# Antibody variants against a Nif11 domain-containing protein

The starting design was an antibody Fv modelled against a largely helical face of a Nif11 domain-containing protein from *Synechococcus elongatus*.

Target: MSQEQECRFVERVLNARLRQVGQQISAAEVESLLALSEIQRLIQMGYQFCDRLQQFASSQQRPPLDCLGEVALSCGMPADLGIAAYETLTAPRPHSIP

Starting Fv: VH: QVQLVQSGAEVKKPGASVKVSCKGSGYTFTSSNIHWVRQAPGQRLEWIGEILPFRLITYYNQKFKGRVTLTVDISASTAYMELSSLRSEDTAVYYCAREELDFGDNDYLDVWGQGTLVTVSS VL: DVVMTQSPLSLPVTPGEPASISCRSSQSVVNEFGRYLLNWYLQKPGQSPQLLIYGASNRASGVPDRFSGSGSGTDFTLKISRVEAEDVGVYYCMQSRHLPRTFGQGTKVEIK

This is the structural model for those sequences.
């Protein structure tokens, strides 16, 4: 389940980059890349962004999505990467306790 | 002050194992990754492996795969490197180093432990 | 393994003069964000390595502005605009784009 969310995040980030050269990657291809060190670091950065976003949004008493641009800018993170992380990595998992 | 403090020097015989500890302080242990690097006398730095405490994922230099095991105790903010089947050429100073994640600029080692001398002699 | 080749391997300098160290990688070290995963470390006599430069050109916290890094592709350079006595030691470049992570041979900088 969490691996499924992580695959969705990675798929979305890689396809945003590959689309610029007329290419795309399938979910199966992403799954085969998860062992790569740079892919695990991308996932780790995605989770760290979501944690910072949640903390900042709570401190401002604002919805996380409204704070996303501010937090992405403060982290030096591309906004599309931040949006992808928020929309894929923060979704409730079916088997997780909320 | 971010610090990595390593366990003390070890003298081992060939065939033994050694386990070096690396205690982190001054930061959230799971927000950073830990690398292990060694330096034999008069030699260049040599990367051994890394552990990502957030997911307990390890990557090893294939040269050491099968003999090295990297672990963490998150509650103690401590990383460990165990090297087995020691040989005389494993005599070196062993360092732990912290990789701080920076969005877009990851993989740099910003804080290093003081080093642990491991001497392998008969 | 990606081979990192430094030159020179020994660099005697006079204090106050510039120094330049070259590092070449056998493969590209660029990541998908256009960043070079090429770092420079200084190991002063009897000390642990310390980070000087990351991402080919970014100075680490506390590193004097006399140190600068540049380069692209596979060729990278560390420059010291005016060498001071405290700058002696062995300088290593390191690539972190590929497994295993690899270091150059080191360049020993010393006062002549």
């Amino acid at each position: 389940m969490s691996q499924e969310q992580e695959c969705r995040f990675v798929e979305r980030v890689l396809n945003a980059r590959l689309r610029q050269v007329g290419q795309q990657i399938s979910a199966a291809e992403v799954e085969s890349l998860l062992a790569l060190s740079e892919i695990q670091r991308l996932i780790q950065m995605g989770y760290q962004f979501c944690d910072r976003l949640q903390q900042f949004a709570s401190s401002q008493q604002r919805p996380p999505l409204d704070c996303l641009g501010e937090v992405a800018l403060s982290c030096g993170m591309p906004a599309d990467l931040g949006i992808a992380a928020y929309e894929t990595l923060t979704a409730p998992r079916p088997h997780s306790i909320p | 002050q971010v610090q990595l403090v390593q366990s003390g020097a070890e003298v081992k015989k060939p065939g033994a194992s050694v386990k070096v500890s690396c205690k982190g302080s001054g930061y959230t242990f799971t927000s950073s990754n830990i690398h292990w690097v060694r330096q034999a006398p008069g030699q260049r730095l040599e990367w051994i492996g890394e552990i990502l405490p957030f997911r307990l994922i390890t990557y090893y230099n294939q040269k050491f795969k099968g003999r090295v095991t990297l672990t963490v105790d998150i509650s103690a903010s401590t990383a460990y490197m165990e090297l087995s089947s020691l040989r005389s050429e494993d005599t070196a100073v062993y360092y732990c180093a912290r990789e701080e994640l920076d969005f877009g600029d990851n993989d740099y080692l910003d804080v290093w432990g003081q080093g642990t001398l491991v001497t392998v002699s008969s | 393994d990606v081979v990192m080749t430094q030159s020179p391997l020994s660099l005697p300098v006079t204090p106050g003069e510039p120094a330049s160290i070259s590092c070449r990688s056998s493969q590209s070290v660029v990541n998908e964000f256009g960043r070079y995963l090429l770092n420079w470390y200084l190991q002063k006599p009897g000390q642990s390595p310390q980070l000087l430069i990351y991402g080919a050109s970014n100075r680490a916290s506390g590193v004097p502005d006399r140190f600068s890094g540049s380069g692209s592709g596979t060729d990278f350079t560390l420059k010291i605009s005016r060498v001071e006595a405290e700058d002696v030691g062995v300088y290593y470049c390191m690539q972190s784009r590929h497994l295993p992570r690899t270091f150059g041979q080191g360049t020993k900088v010393e006062i002549k």

All structures and changes in binding were computed, not measured. Numbering is sequential along each chain; antibody residues are marked heavy or light, and the rest are the target's.

Heavy E50, E99 and D107 formed salt bridges around target R41. The heavy CDR-H2 loop spanned A35 to Y47, heavy L101 and F103 covered the surface around target M45, and the light chain reached R17, S37, E38 and L81. Each design was compared with its parent, the best so far.

## 1. Heavy S31G/G104N/D107Y, light R101H

Heavy S31 bonded to Q48 through its backbone, heavy G104 grazed M45, heavy D107 paired with R41, and light R101 hydrogen-bonded to S37. Predicted affinity hardly moved, so the parent stayed. Heavy Y107 still packed on R41 and light H101 lost contact; relief of repulsion near R41 may have offset the lost bonds.

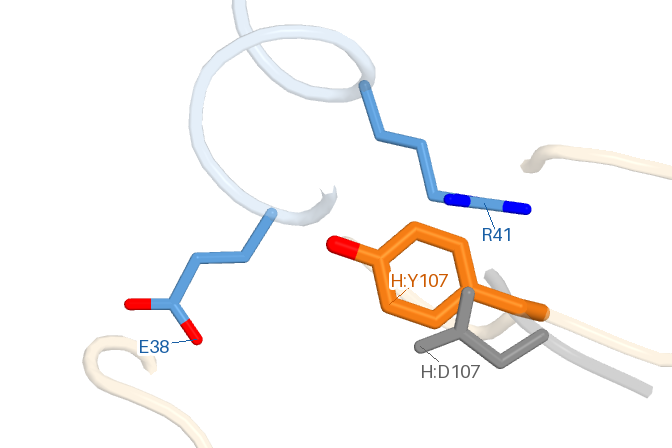
Heavy D107Y near E38 and R41, with the old side chain gray, the new orange and target residues blue. The close-ups each come from a single predicted structure, whose polar contacts are dashed; some don't hold up in repeat predictions, and the text doesn't count them.

## 2. Heavy N106D

The asparagine had rested against R41. This design came out behind in the prediction. Aspartate made no lasting contact, and heavy L101 left M45, suggesting that another negative charge disturbed an already acidic loop.

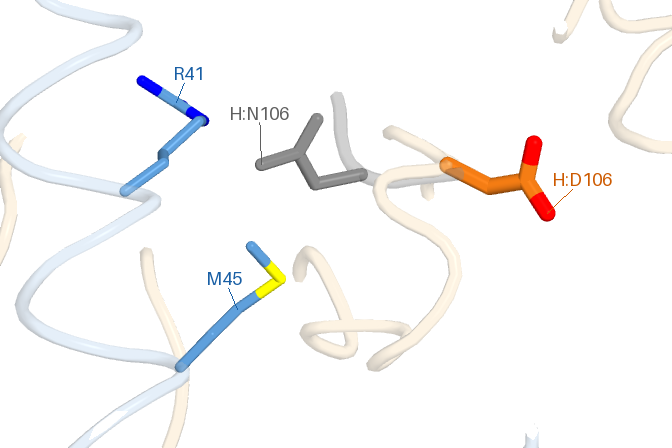
Heavy N106D with R41 and M45.

## 3. Heavy T30Q, light R101Q

Heavy T30 had brushed Q44, while light R101 bonded to S37. Predicted affinity was far lower. The antibody could not be placed reliably, leaving no contacts to explain which swap mattered.

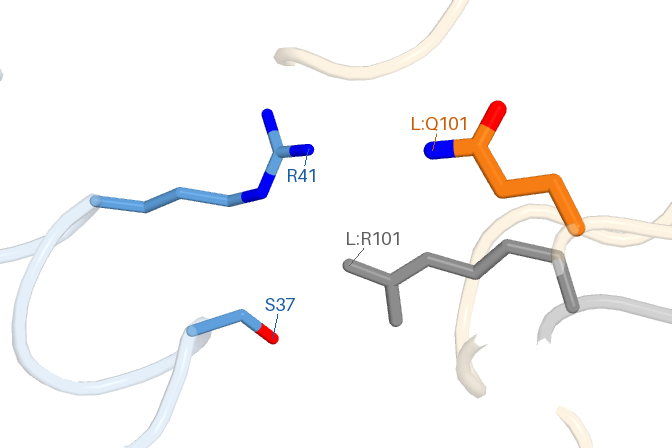
Light R101Q with S37 and R41.

## 4. Heavy E50W

The glutamate had formed a salt bridge with R41. Its replacement was predicted to destabilize the complex severely. No dependable pose emerged, probably because tryptophan removed a countercharge and added bulk beside R41.

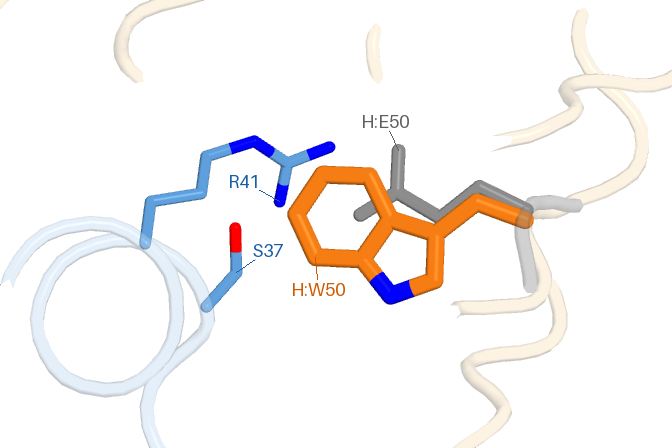
Heavy E50W, overlaid on the parent's pose, with S37 and R41.

## 5. Light E32L

This glutamate had made no consistent target contact. The modelled interface improved, and the design became the parent. Leucine packed against L14 and E38, with backbone hydrogen bonds to R17 and E38. A nonpolar side chain likely settled more easily than an acid between hydrophobic L14 and negative E38.

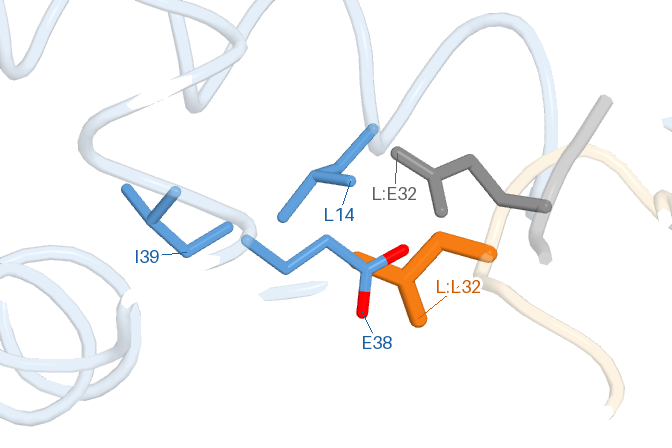
Light E32L with L14, E38 and I39.

## 6. Heavy R55Y/F103Y

Heavy R55 had paired with E6, and heavy F103 lay on M45, R52, C75 and M77. Together the swaps were expected to hurt badly, and the binding mode became uncertain. Losing the charge pair or pushing a hydroxyl into a mostly nonpolar patch could be responsible.

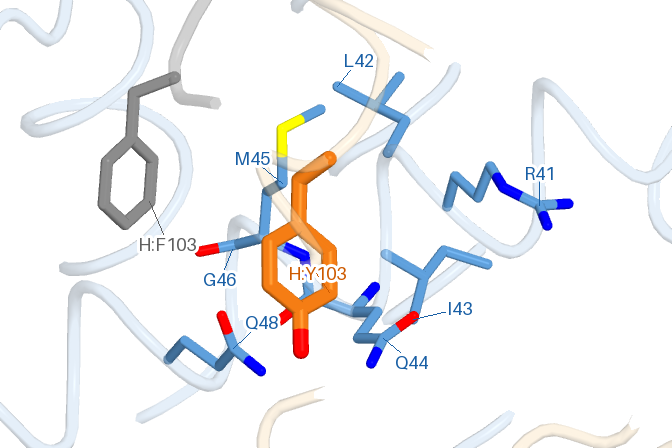
Heavy F103Y, overlaid on the parent's pose, with target residues including M45 and Q48.

## 7. Light F33Y/L99R

Light F33 had leaned on V13 and R17, and light L99 skimmed S37. The design fell far behind in the prediction and lacked a trustworthy pose. Extra positive charge near R41 may have contributed, but neither swap was tested alone.

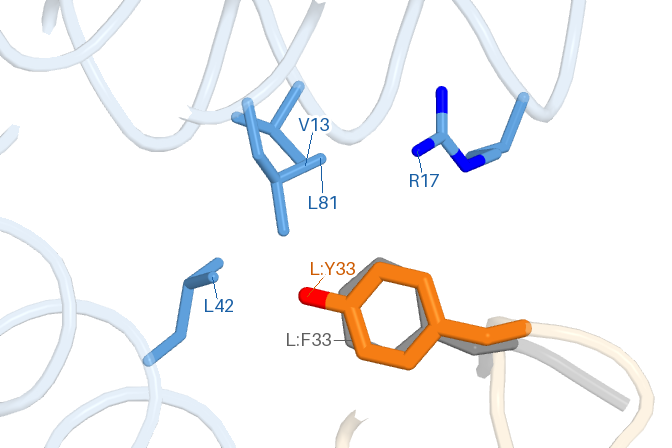
Light F33Y with V13, R17, L42 and L81.

## 8. Heavy L52G

The leucine had packed against R41. Without it, the modelled interface deteriorated sharply. Glycine only grazed Q44 and the antibody shifted, with heavy R55 trading E6 for D51 and heavy S31 losing its bond to Q48. The side chain probably helped seat CDR-H2.

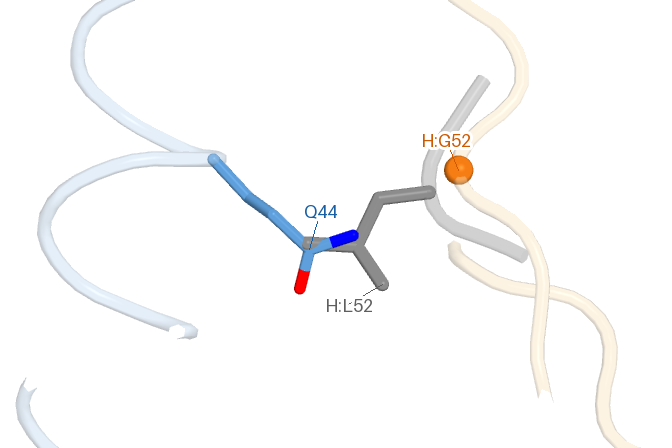
Heavy L52G with Q44, the parent overlaid on the new pose.

## 9. Heavy E100D, light R101Y

Heavy E100 had no regular target partner; light R101 bonded to S37 near the like-charged R41. Predicted affinity was much lower. The tyrosine hydrogen-bonded to both S37 and R41, but heavy S31, I57 and Y59 lost interactions with target Q48, Q40 and A35, respectively. Local gains may have cost a better fit elsewhere.

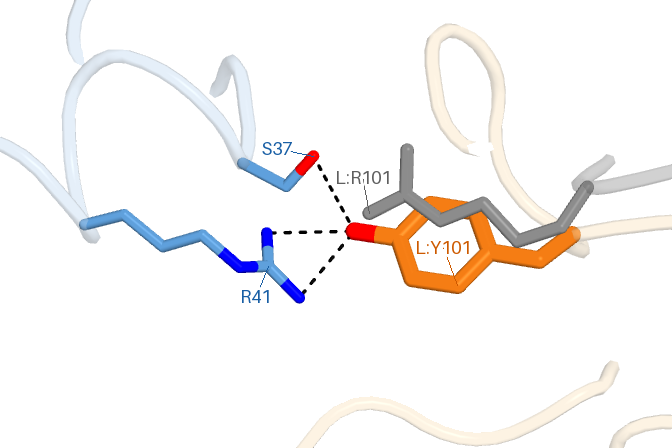
Light R101Y with S37 and R41.

## 10. Heavy D107Y, light R97S

In this parent, heavy D107 only brushed R41, while light R97 formed a salt bridge with E38. The pair came out ahead in the prediction and was carried forward. Heavy Y107 and L101 packed on target R41, and heavy F54 gained I43 and Y47, though light S97 scarcely reached E38. An aromatic ring offers arginine a broad surface, and the added packing plausibly outweighed the lost bridge.

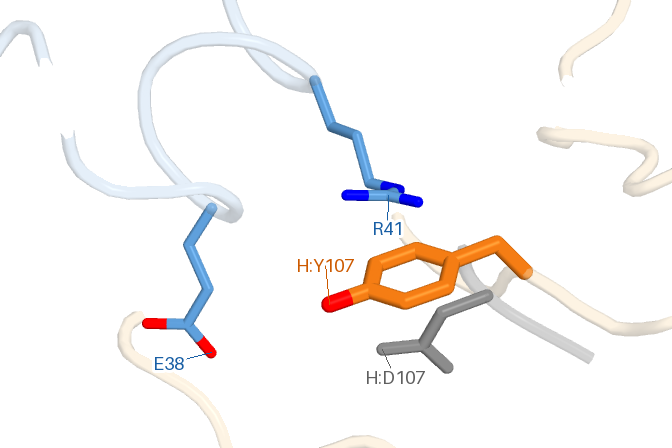
Heavy D107Y with E38 and R41.

## 11. Heavy F54Q, light R101N

Heavy F54 had covered I43, Q44 and Y47, and light R101 bonded to S37. These swaps were predicted to destabilize the complex greatly. Glutamine lay against D51 instead, and asparagine lost the S37 bond. Either the uncovered hydrophobic patch or the missing bond could have contributed.

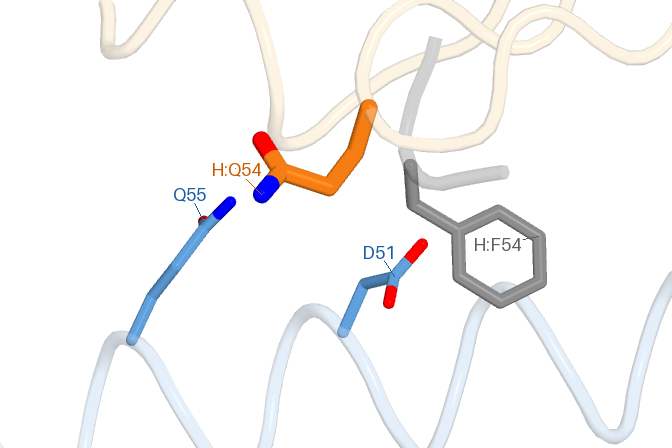
Heavy F54Q with D51 and Q55, the parent overlaid on the new pose.

## 12. Heavy S32G/Y107F

Heavy S32 had grazed Q44, and heavy Y107 rested on R41. The prediction was about level, and the parent was retained. Glycine made no stable contact, while phenylalanine kept the R41 packing, suggesting that the ring mattered more than its hydroxyl.

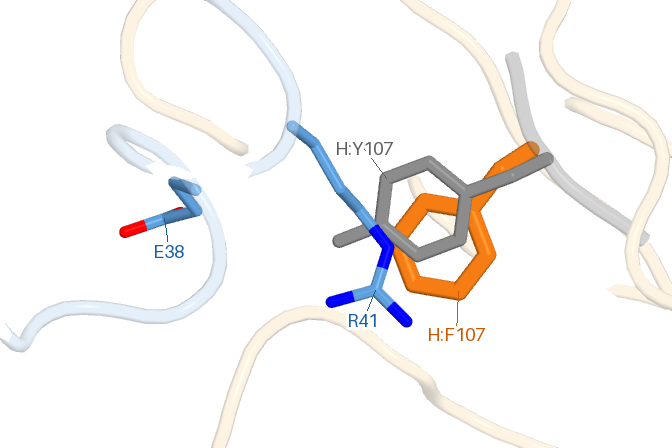
Heavy Y107F with E38 and R41.

## 13. Heavy R55K, light R35N

Heavy R55 had paired with E6; light R35 had no persistent contact. Predicted affinity was higher, making this the new parent. Lysine kept the salt bridge and added a hydrogen bond to Q40. Light N35 stayed off the target, but light L32 exchanged E38 for L14, and light F33 gained M45 and L81. The benefit could reflect the new bond, a resettled CDR-L1, or both.

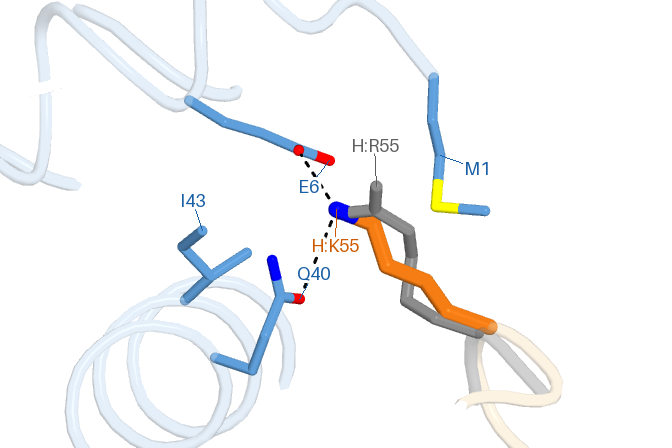
Heavy R55K with M1, E6, Q40 and I43.

## 14. Heavy Y59L/L101S/F103I, light L99H

Heavy Y59 had bonded to the backbone from A35 to S37, heavy L101 covered R41, Q44 and M45, and heavy F103 occupied the patch around F49. Light L99 just reached S37. The modelled interface deteriorated drastically, leaving no credible pose. Changing several well-packed side chains together probably removed too much support.

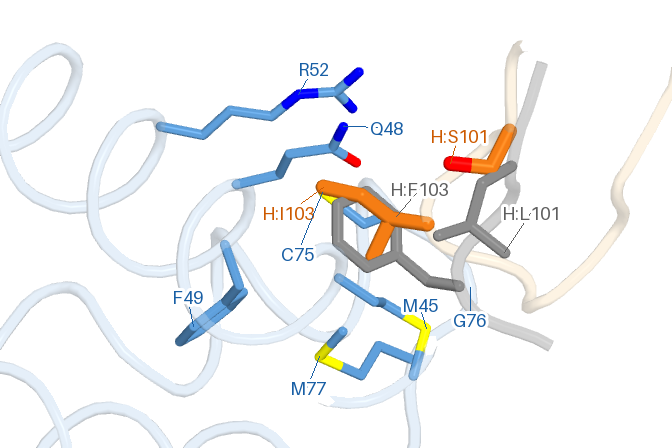
Heavy L101S/F103I with target residues including M45, F49, C75 and M77.

## 15. Heavy I34M/F54W/D105G, light F33L

Heavy I34 had no steady contact, heavy F54 lay on Q44 and Y47, and heavy D105 skimmed R41, L42 and M45. Light F33 packed against L42, M45 and L81. The combination was predicted to stabilize the complex and became the parent.

Tryptophan added I43 packing and a hydrogen bond to Q44, as its larger ring and NH group allow. Light L33 sat against R17, M45 and L81, and light L32 regained E38. Heavy M34 and G105 made little or no contact. The tryptophan is a plausible contributor, but no swap was isolated.

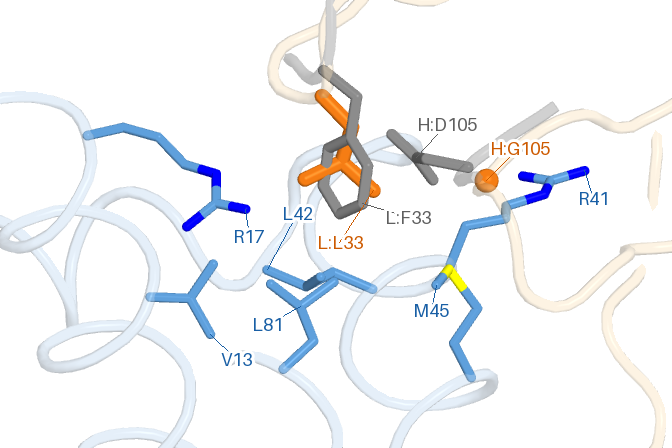
Light F33L and heavy D105G with target residues including R17, M45 and L81.

## 16. Heavy H35W, light R101K

Heavy H35 had brushed R41, and light R101 bonded to S37. Predicted affinity was essentially unchanged, so neither swap was kept. Tryptophan still only grazed R41. Lysine lost the S37 bond, but heavy E50 picked one up, and heavy Y107 replaced light L32 on E38, perhaps an even exchange.

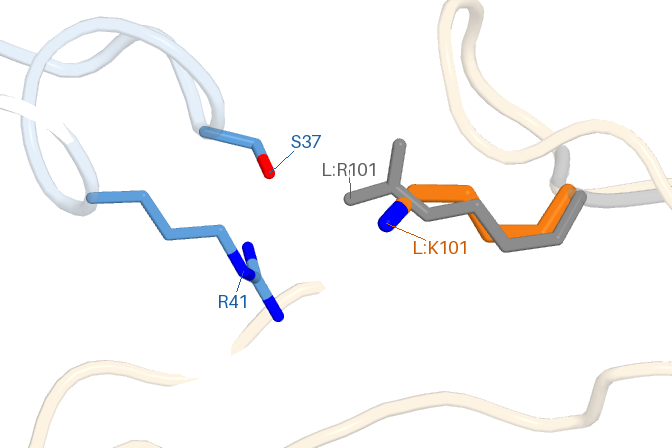
Light R101K with S37 and R41.

## 17. Heavy F103L/G104D

Heavy F103 had contacted Q48, F49, R52, C75 and M77, while heavy G104 skimmed M45 and G76. The design roughly tied in the prediction, leaving the parent in place. Leucine traded M77 for M45, and aspartate rested on G76. This patch apparently did not require an aromatic ring.

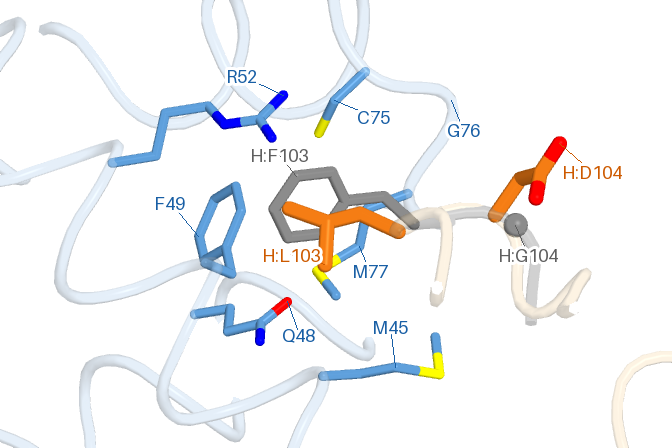
Heavy F103L/G104D with target residues including M45, F49, G76 and M77.

## 18. Heavy E50T/L52Q

Heavy E50 had paired with R41, and heavy L52 lightly touched Q40 and R41. The swaps were expected to hurt and were dropped. Threonine lost the salt bridge, glutamine only brushed Q40 and Q44, and heavy W54 let go of I43 and Q44. As in design 4, losing the acid was a likely cost.

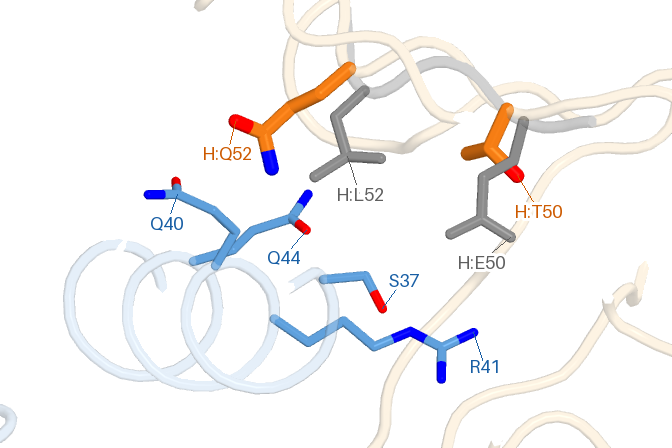
Heavy E50T/L52Q with S37, Q40, R41 and Q44.

## The final design and what the target favored

Design 15 was the best overall, far ahead of the start in the prediction. It carried heavy I34M/F54W/R55K/D105G/D107Y and light E32L/F33L/R35N/R97S.

Final Fv: VH: QVQLVQSGAEVKKPGASVKVSCKGSGYTFTSSNMHWVRQAPGQRLEWIGEILPWKLITYYNQKFKGRVTLTVDISASTAYMELSSLRSEDTAVYYCAREELDFGGNYYLDVWGQGTLVTVSS VL: DVVMTQSPLSLPVTPGEPASISCRSSQSVVNLLGNYLLNWYLQKPGQSPQLLIYGASNRASGVPDRFSGSGSGTDFTLKISRVEAEDVGVYYCMQSSHLPRTFGQGTKVEIK

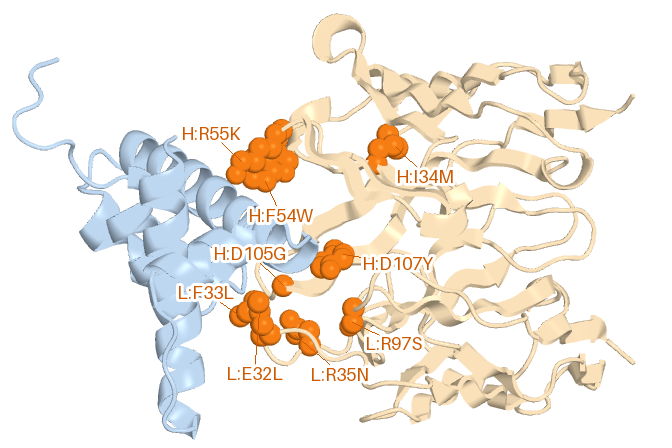
The final complex, with the target pale blue, the antibody pale orange and side chains differing from the start as orange spheres.

The predictions favored surrounding R41 with both charge and packing: acids at heavy 50 and 99, leucine at heavy 101 and an aromatic ring at heavy 107. Around that center, they favored a large aromatic at heavy 54 against I43 and Y47, a positive residue at heavy 55 for E6, and tyrosine at heavy 59 along A35 to S37. Heavy 103 accepted phenylalanine or leucine, and nonpolar residues suited light 32 and 33.

They disfavored replacing heavy E50, putting glycine at heavy 52, and having an acid at heavy 106 or light 32. Designs with more polar residues at heavy 54, 101 or 103 also fell far behind, though always alongside other swaps. Light R101 was safest left alone: designs with lysine or histidine held level, while those with glutamine, asparagine or tyrosine had much lower predicted affinity, again only in combination.